Biochemist: The middle histidine of the motif that names our target, a histidine triad protein from Eubacteriales, lies at the binding site. We approach it with a 70-residue minibinder.

Target: MGCMYCEENENLALLMAPICELPSSRVYLFRNQAYRGRCVVAARNHAEELYELSDEELQGFMQDVKRVCRAVAGTVHPEKINLGLYGDTCKHVHWHIVPKQKDGPDFGGVFQMQPQPQVLLSDAEFETLIEQIREKL

Starting binder: GHHHHYDEELYKKYKKLLKRYRKLRKKRRRRRASGSSDDSDLDAAIAALDAEIIKLLAPLIKLAQKNFFQ

Structure prediction before any mutation:
Amino acid sequence: MGCMYCEENENLALLMAPICELPSSRVYLFRNQAYRGRCVVAARNHAEELYELSDEELQGFMQDVKRVCRAVAGTVHPEKINLGLYGDTCKHVHWHIVPKQKDGPDFGGVFQMQPQPQVLLSDAEFETLIEQIREKL
Amino acid sequence: GHHHHYDEELYKKYKKLLKRYRKLRKKRRRRRASGSSDDSDLDAAIAALDAEIIKLLAPLIKLAQKNFFQ
């Protein structure tokens, strides 16, 4: 292939780093931390539309999304979490988990897919954030 | 097309610097555990690598995002 989630290739590694695997998904921390704590939850198996998942897979997938939302909320204490499912370019089903702060960017509006300016954490800070989220999953 | 999803040469440079950064941080941790108080040379090297790594990563991420998040 070409699916970065299935291959876990260098393109994926540039955009995000793994937090853990859950029963129905793989969880990643997004490298551009303009929305602090932003994660991606990708379906464990390659599906290109949400409705292609069996009922059992879908139930497990959404339970995993719920767990990640709770872990992120307990880590960065957002005012609200926004969720987005797109996939025009990378069709493998994945949710963006986007924490919003009341005094942070885009509160009250639609989150940006590629927020500018980029907010890049040091390697140490990024790994610490991964561990903090992982501990709460 | 002949456009790459990421710059392979830039990515290799980023990975090399990240490896050196992590080695220096490990070395500093060992010195502090042994009671040494003078880490000024390691602190400077680590700070310089951290800054350089972020400069390399920013354009790599920007290119990858154009191809993978629609």
């Amino acid at each position: 292939m070409g699916c970065m989630y299935c291959e876990e290739n260098e393109n994926l590694a540039l955009l995000m780093a793994p937090i853990c695997e859950l029963p129905s998904s793989r969880v990643y921390l997004f490298r551009n931390q303009a929305y602090r704590g932003r994660c991606v939850v990708a379906a464990r198996n390659h599906a290109e539309e949400l409705y292609e998942l069996s009922d059992e897979e879908l139930q497990g997938f959404m339970q995993d999304v719920k767990r990640v939302c709770r872990a992120v909320a307990g880590t960065v204490h957002p005012e609200k979490i926004n969720l987005g499912l797109y996939g025009d370019t990378c069709k493998h089903v994945h949710w963006h988990i986007v924490p919003k702060q009341k005094d942070g960017p885009d509160f009250g509006g639609v989150f940006q897919m590629q927020p500018q300016p980029q907010v890049l954490l040091s390697d140490a800070e990024f790994e610490t954030l991964i561990e903090q989220i992982r501990e709460k999953l | 097309g002949h456009h790459h999803h990421y710059d392979e040469e830039l990515y290799k440079k980023y990975k090399k610097l990240l490896k050196r950064y992590r080695k220096l941080r490990k070395k500093r941790r060992r010195r502090r555990a042994s009671g040494s108080s003078d880490d000024s040379d390691l602190d400077a090297a680590i700070a310089a690598l951290d800054a350089e790594i972020i400069k390399l990563l920013a354009p790599l991420i920007k290119l990858a995002q154009k191809n993978f998040f629609q």

Structural biologist: All the structures and binding effects here come from computation, not measurement. Swaps are always in the binder, and the residues they touch are the target's.

Biochemist: The first step is Y6F+Q70N. Y6 rests on E10, N11 and L14, while Q70, at the binder's tip, hydrogen-bonds to T89.

Structural biologist: Predicted affinity is about the same, so we keep the starting design. F6 has no steady contact, while N70 packs against Y86, D88 and M113 and bonds to the backbone from G87 to T89. Loss and gain may cancel.

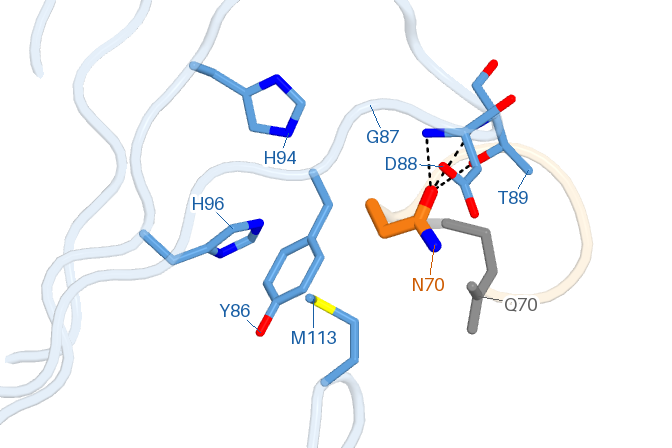
Q70N near the target's Y86, D88 and T89, with the old side chain gray, the new one orange and target residues blue. In every panel, a dashed line is a polar contact in that particular model; the description keeps to bonds found in a majority of the models.

Biochemist: What about Q65I+F69P? Q65, in the second helix, touches L15 and Q114; F69, in the tail, lies against F30, H96 and M113.

Structural biologist: The model sees no real change, and neither is kept. I65 retains only Q114, while P69 meets T89 and makes a backbone bond to Q114. The aromatic ring seems dispensable.

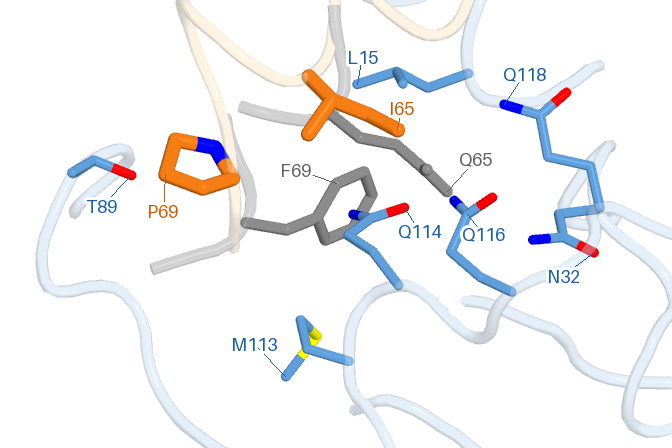
Q65I+F69P with the target's L15, T89, M113 and Q114.

Biochemist: And A64N+Q65D? A64 sits against L14 and L15, beside Q65.

Structural biologist: That is far less likely to bind, by the model, which cannot place it confidently. Polar groups may suit those leucines poorly, though either swap could be responsible.

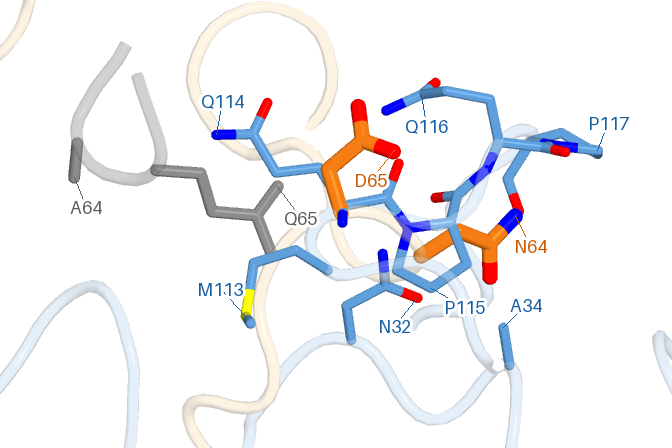
A64N+Q65D laid onto the earlier pose, near the target's N32 and Q114.

Biochemist: Next is I61W+F68M. I61 fits among R31, Q118 and L120, and F68 covers M4, N11 and L15.

Structural biologist: Predicted affinity is much lower, and the pose is uncertain. Tryptophan may be too bulky there, or methionine may cover less than the ring.

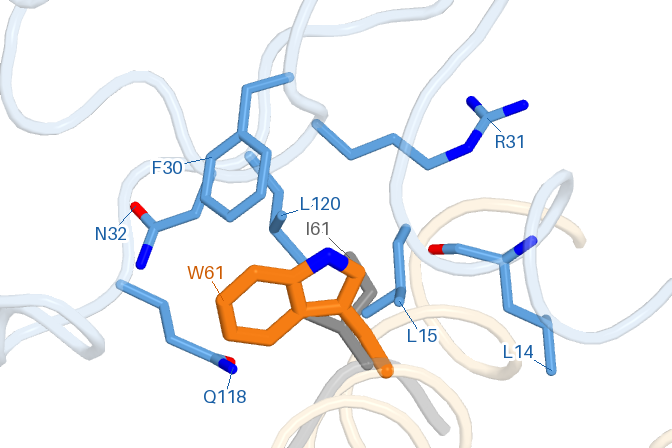
I61W among the target's R31, Q118 and L120.

Biochemist: How does Y6D+Y14I fare? Y6 lies on E10, N11 and L14, and the binder's Y14 only grazes R31.

Structural biologist: We expect a far weaker binder, with no reliable pose. Aspartate could be repelled by E10, but the effect of I14 cannot be separated out.

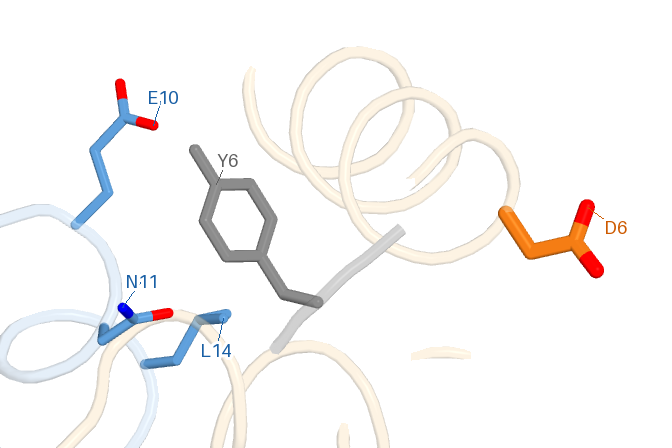
Y6D laid onto the earlier pose, beside the target's E10, N11 and L14.

Biochemist: Now I61V+Q70N, changing the residue between R31, Q118 and L120, and the tip that bonds to T89.

Structural biologist: Predicted affinity is much higher, making this the best design so far. V61 touches R31 and L120. N70 packs on Y86, D88 and M113 and bonds to the backbone of D88, T89 and C90, while Q65 gains bonds to N32 and Q118. Since Q70N brought no net gain alongside Y6F, I suspect the smaller valine helps the helix settle.

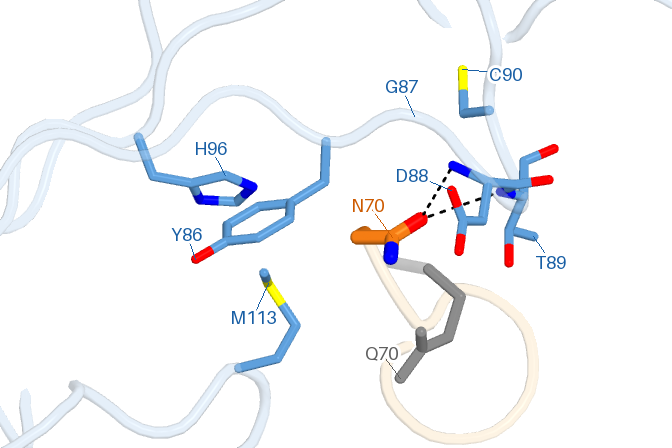
Q70N beside the target's Y86, D88, T89 and C90.

Biochemist: From there, Y14D+A58E? Y14 brushes R31, and the backbone of A58 bonds to Q118.

Structural biologist: The pair is predicted to destabilize the complex greatly, leaving no trustworthy pose. Glutamate may crowd the close approach to Q118, or losing the tyrosine may unsettle the binder's fold.

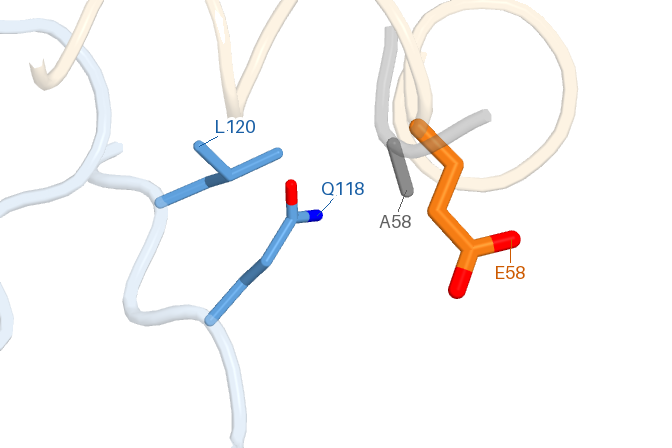
A58E laid onto the earlier pose, near the target's Q118 and L120.

Biochemist: Then G1N+F69P. G1 has no lasting contact, and F69 now leans on Q114.

Structural biologist: This is more likely to bind, by the model, and becomes the best design so far. N1 stays free, P69 rests on T89, and Q65 loses its bonds to N32 and Q118. Proline may stiffen the tail, but the contacts don't settle it, and F69P gave no gain with Q65I.

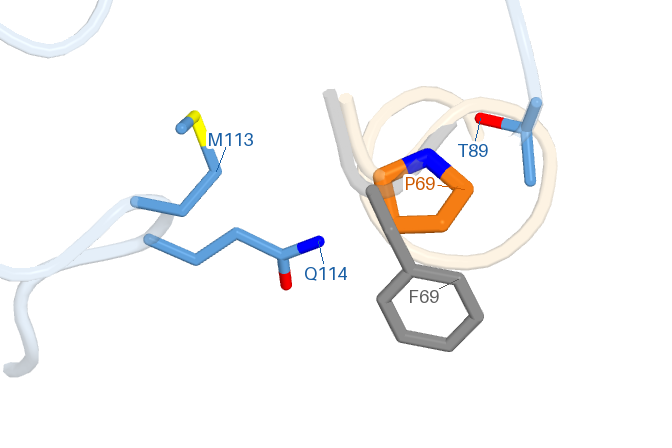
F69P with the target's T89, M113 and Q114.

Biochemist: What of Y6F+D50E? Y6 now touches E10 and L14, while D50 hardly reaches S122 and D123.

Structural biologist: Predicted affinity is essentially unchanged, so neither carries forward. F6 keeps both contacts, suggesting the hydroxyl matters little. The longer E50 hydrogen-bonds to S122, with no evident benefit.

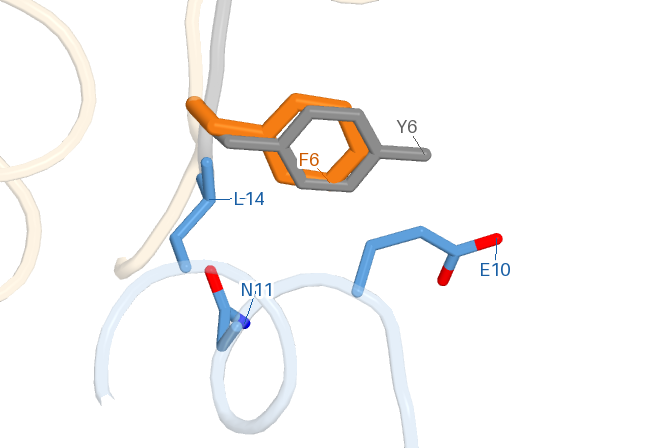
Y6F beside the target's E10, N11 and L14.

Biochemist: Take H4N+V61I. H4 skims M1 and N11, and V61 now sits on Q118 and L120.

Structural biologist: A much weaker binder is expected. N4 makes no steady contact. I61 adds R31 and A64 gains L14, but the binder's L57 leaves L120. The extra methyl group may shift the helix.

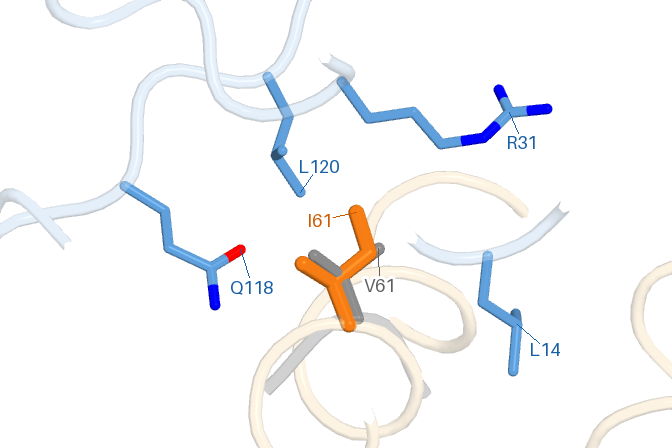
V61I among the target's R31, Q118 and L120.

Biochemist: And K62P+A64V? The backbone of K62 bonds to Q118, and A64 touches L15.

Structural biologist: By the model, binding is far less likely. P62 touches Q118 without the bond, V64 spreads over N11, L14 and L15, and the first helix loses contacts with D123 and A124. Proline may distort the second helix, or valine may wedge it outward.

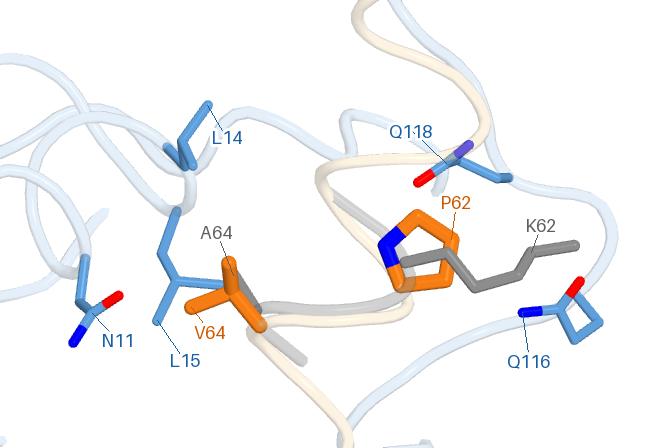
K62P+A64V with the target's L14, L15 and Q118.

Biochemist: Suppose we combine Y6F+V61I, at the residue on E10 and L14 and the one on Q118 and L120?

Structural biologist: Predicted affinity drops sharply. F6 holds its contacts, while I61 again adds R31 as L57 loses L120. Y6F appears in two neutral pairs and V61I in two large losses, so isoleucine is the likely cause.

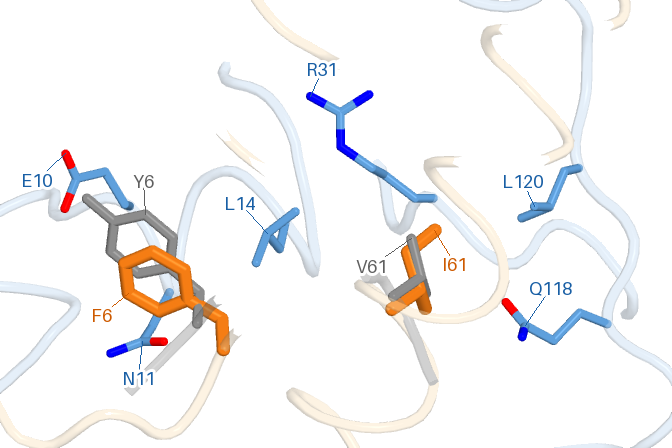
Y6F+V61I with the target's E10, L14, R31, Q118 and L120.

Biochemist: What happens with Y11E+Y14F? The binder's Y11 packs against E10 and L14, and its Y14 just reaches R31.

Structural biologist: That is predicted to destabilize the complex severely, and no dependable pose emerges. Replacing a ring with an acid beside E10 looks the likelier culprit, although every losing pair that alters Y14 leaves that position under suspicion too.

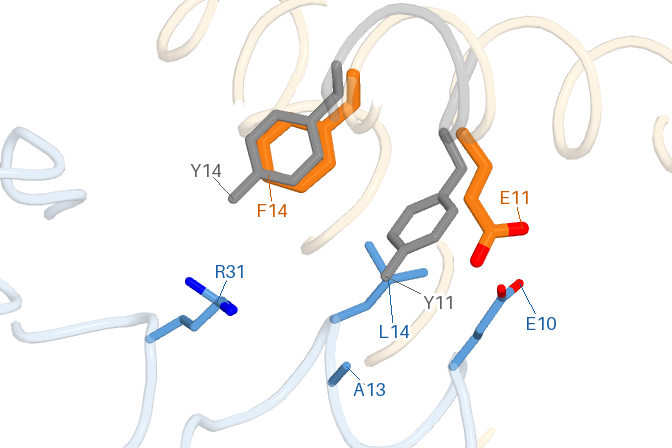
Y11E+Y14F with the target's E10, L14 and R31.

Biochemist: Consider R22E+K62S. R22 forms salt bridges with D123 and E127, and K62 has its backbone bond to Q118.

Structural biologist: The expected result is a weaker binder. E22 loses both bridges, S62 scarcely meets Q118, and L18 and R25 leave D123 and A124. Like charges probably push the first helix away.

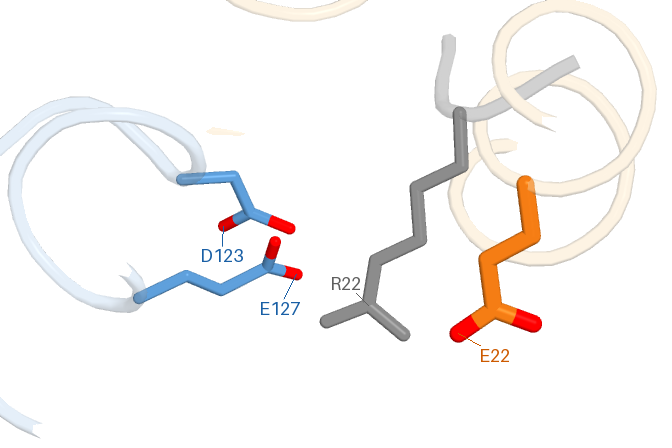
R22E with the target's D123 and E127.

Biochemist: How about A64R+Q65T? Both old residues touch L15, and Q65 also packs on and bonds to Q114.

Structural biologist: Predicted affinity is far lower, with no convincing pose. Arginine may not fit where alanine does, and threonine is less suited to a helix than glutamine. Either could contribute.

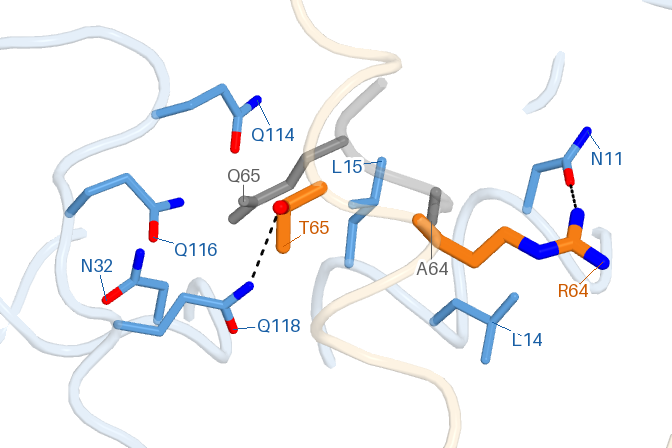
A64R+Q65T with the target's L14, L15 and Q114.

Biochemist: And R22E+K62R, again changing the partner of D123 and E127 and the residue bonded to Q118?

Structural biologist: It is less likely to bind, by the model. R62 preserves the backbone bond and R25 picks up a bridge to D123, but E22 has no stable partner. The loss persists with the Q118 bond intact, which points to the charge reversal.

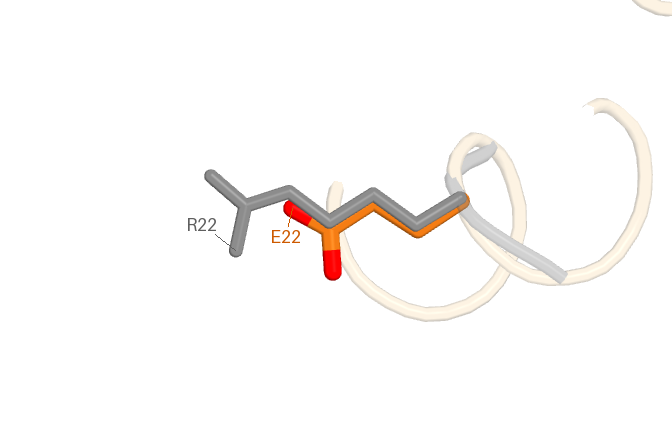
R22E, with the old binder laid onto the new pose and no target residue close enough to draw.

Biochemist: Which design comes out best overall?

Structural biologist: The one carrying G1N+I61V+F69P+Q70N. It has a confidently modelled interface and is expected to be a much stronger binder than the start.

Final binder: NHHHHYDEELYKKYKKLLKRYRKLRKKRRRRRASGSSDDSDLDAAIAALDAEIIKLLAPLVKLAQKNFPN

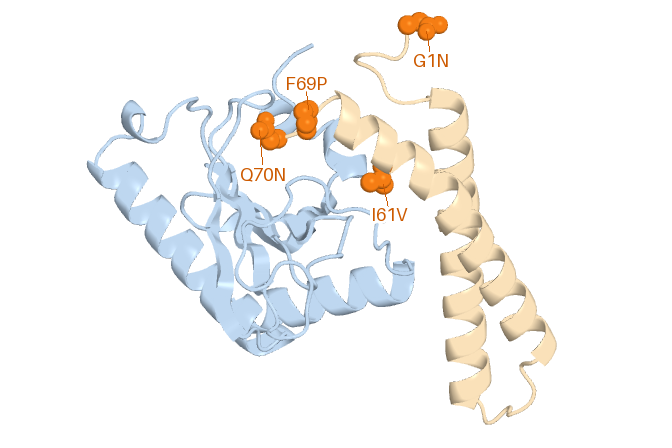
The whole final complex, with the target pale blue, the binder pale orange and side chains that differ from the start as orange spheres.

Biochemist: So what does this target want from a binder?

Structural biologist: The predictions favor compact, nonpolar side chains along the second helix: valine at 61 against Q118 and L120, flanked by I54, L57 and L60, with alanine at 64 against L15. The backbone at 58 and 62 bonds to Q118, and Q65 holds Q114. Rings at 6 and 11 cover E10 and L14, and R22 supplies positive charge for D123 and E127. In the tail, F68 covers M4, N11 and C90, P69 rests on T89, and N70 bonds to the backbone from D88 to C90.

They argue against anything larger than valine at 61 and an acid at 22. More tentatively, since the swaps come in pairs, avoid acids near E10, larger residues at 58 or 64, proline within the second helix and replacing the binder's Y14.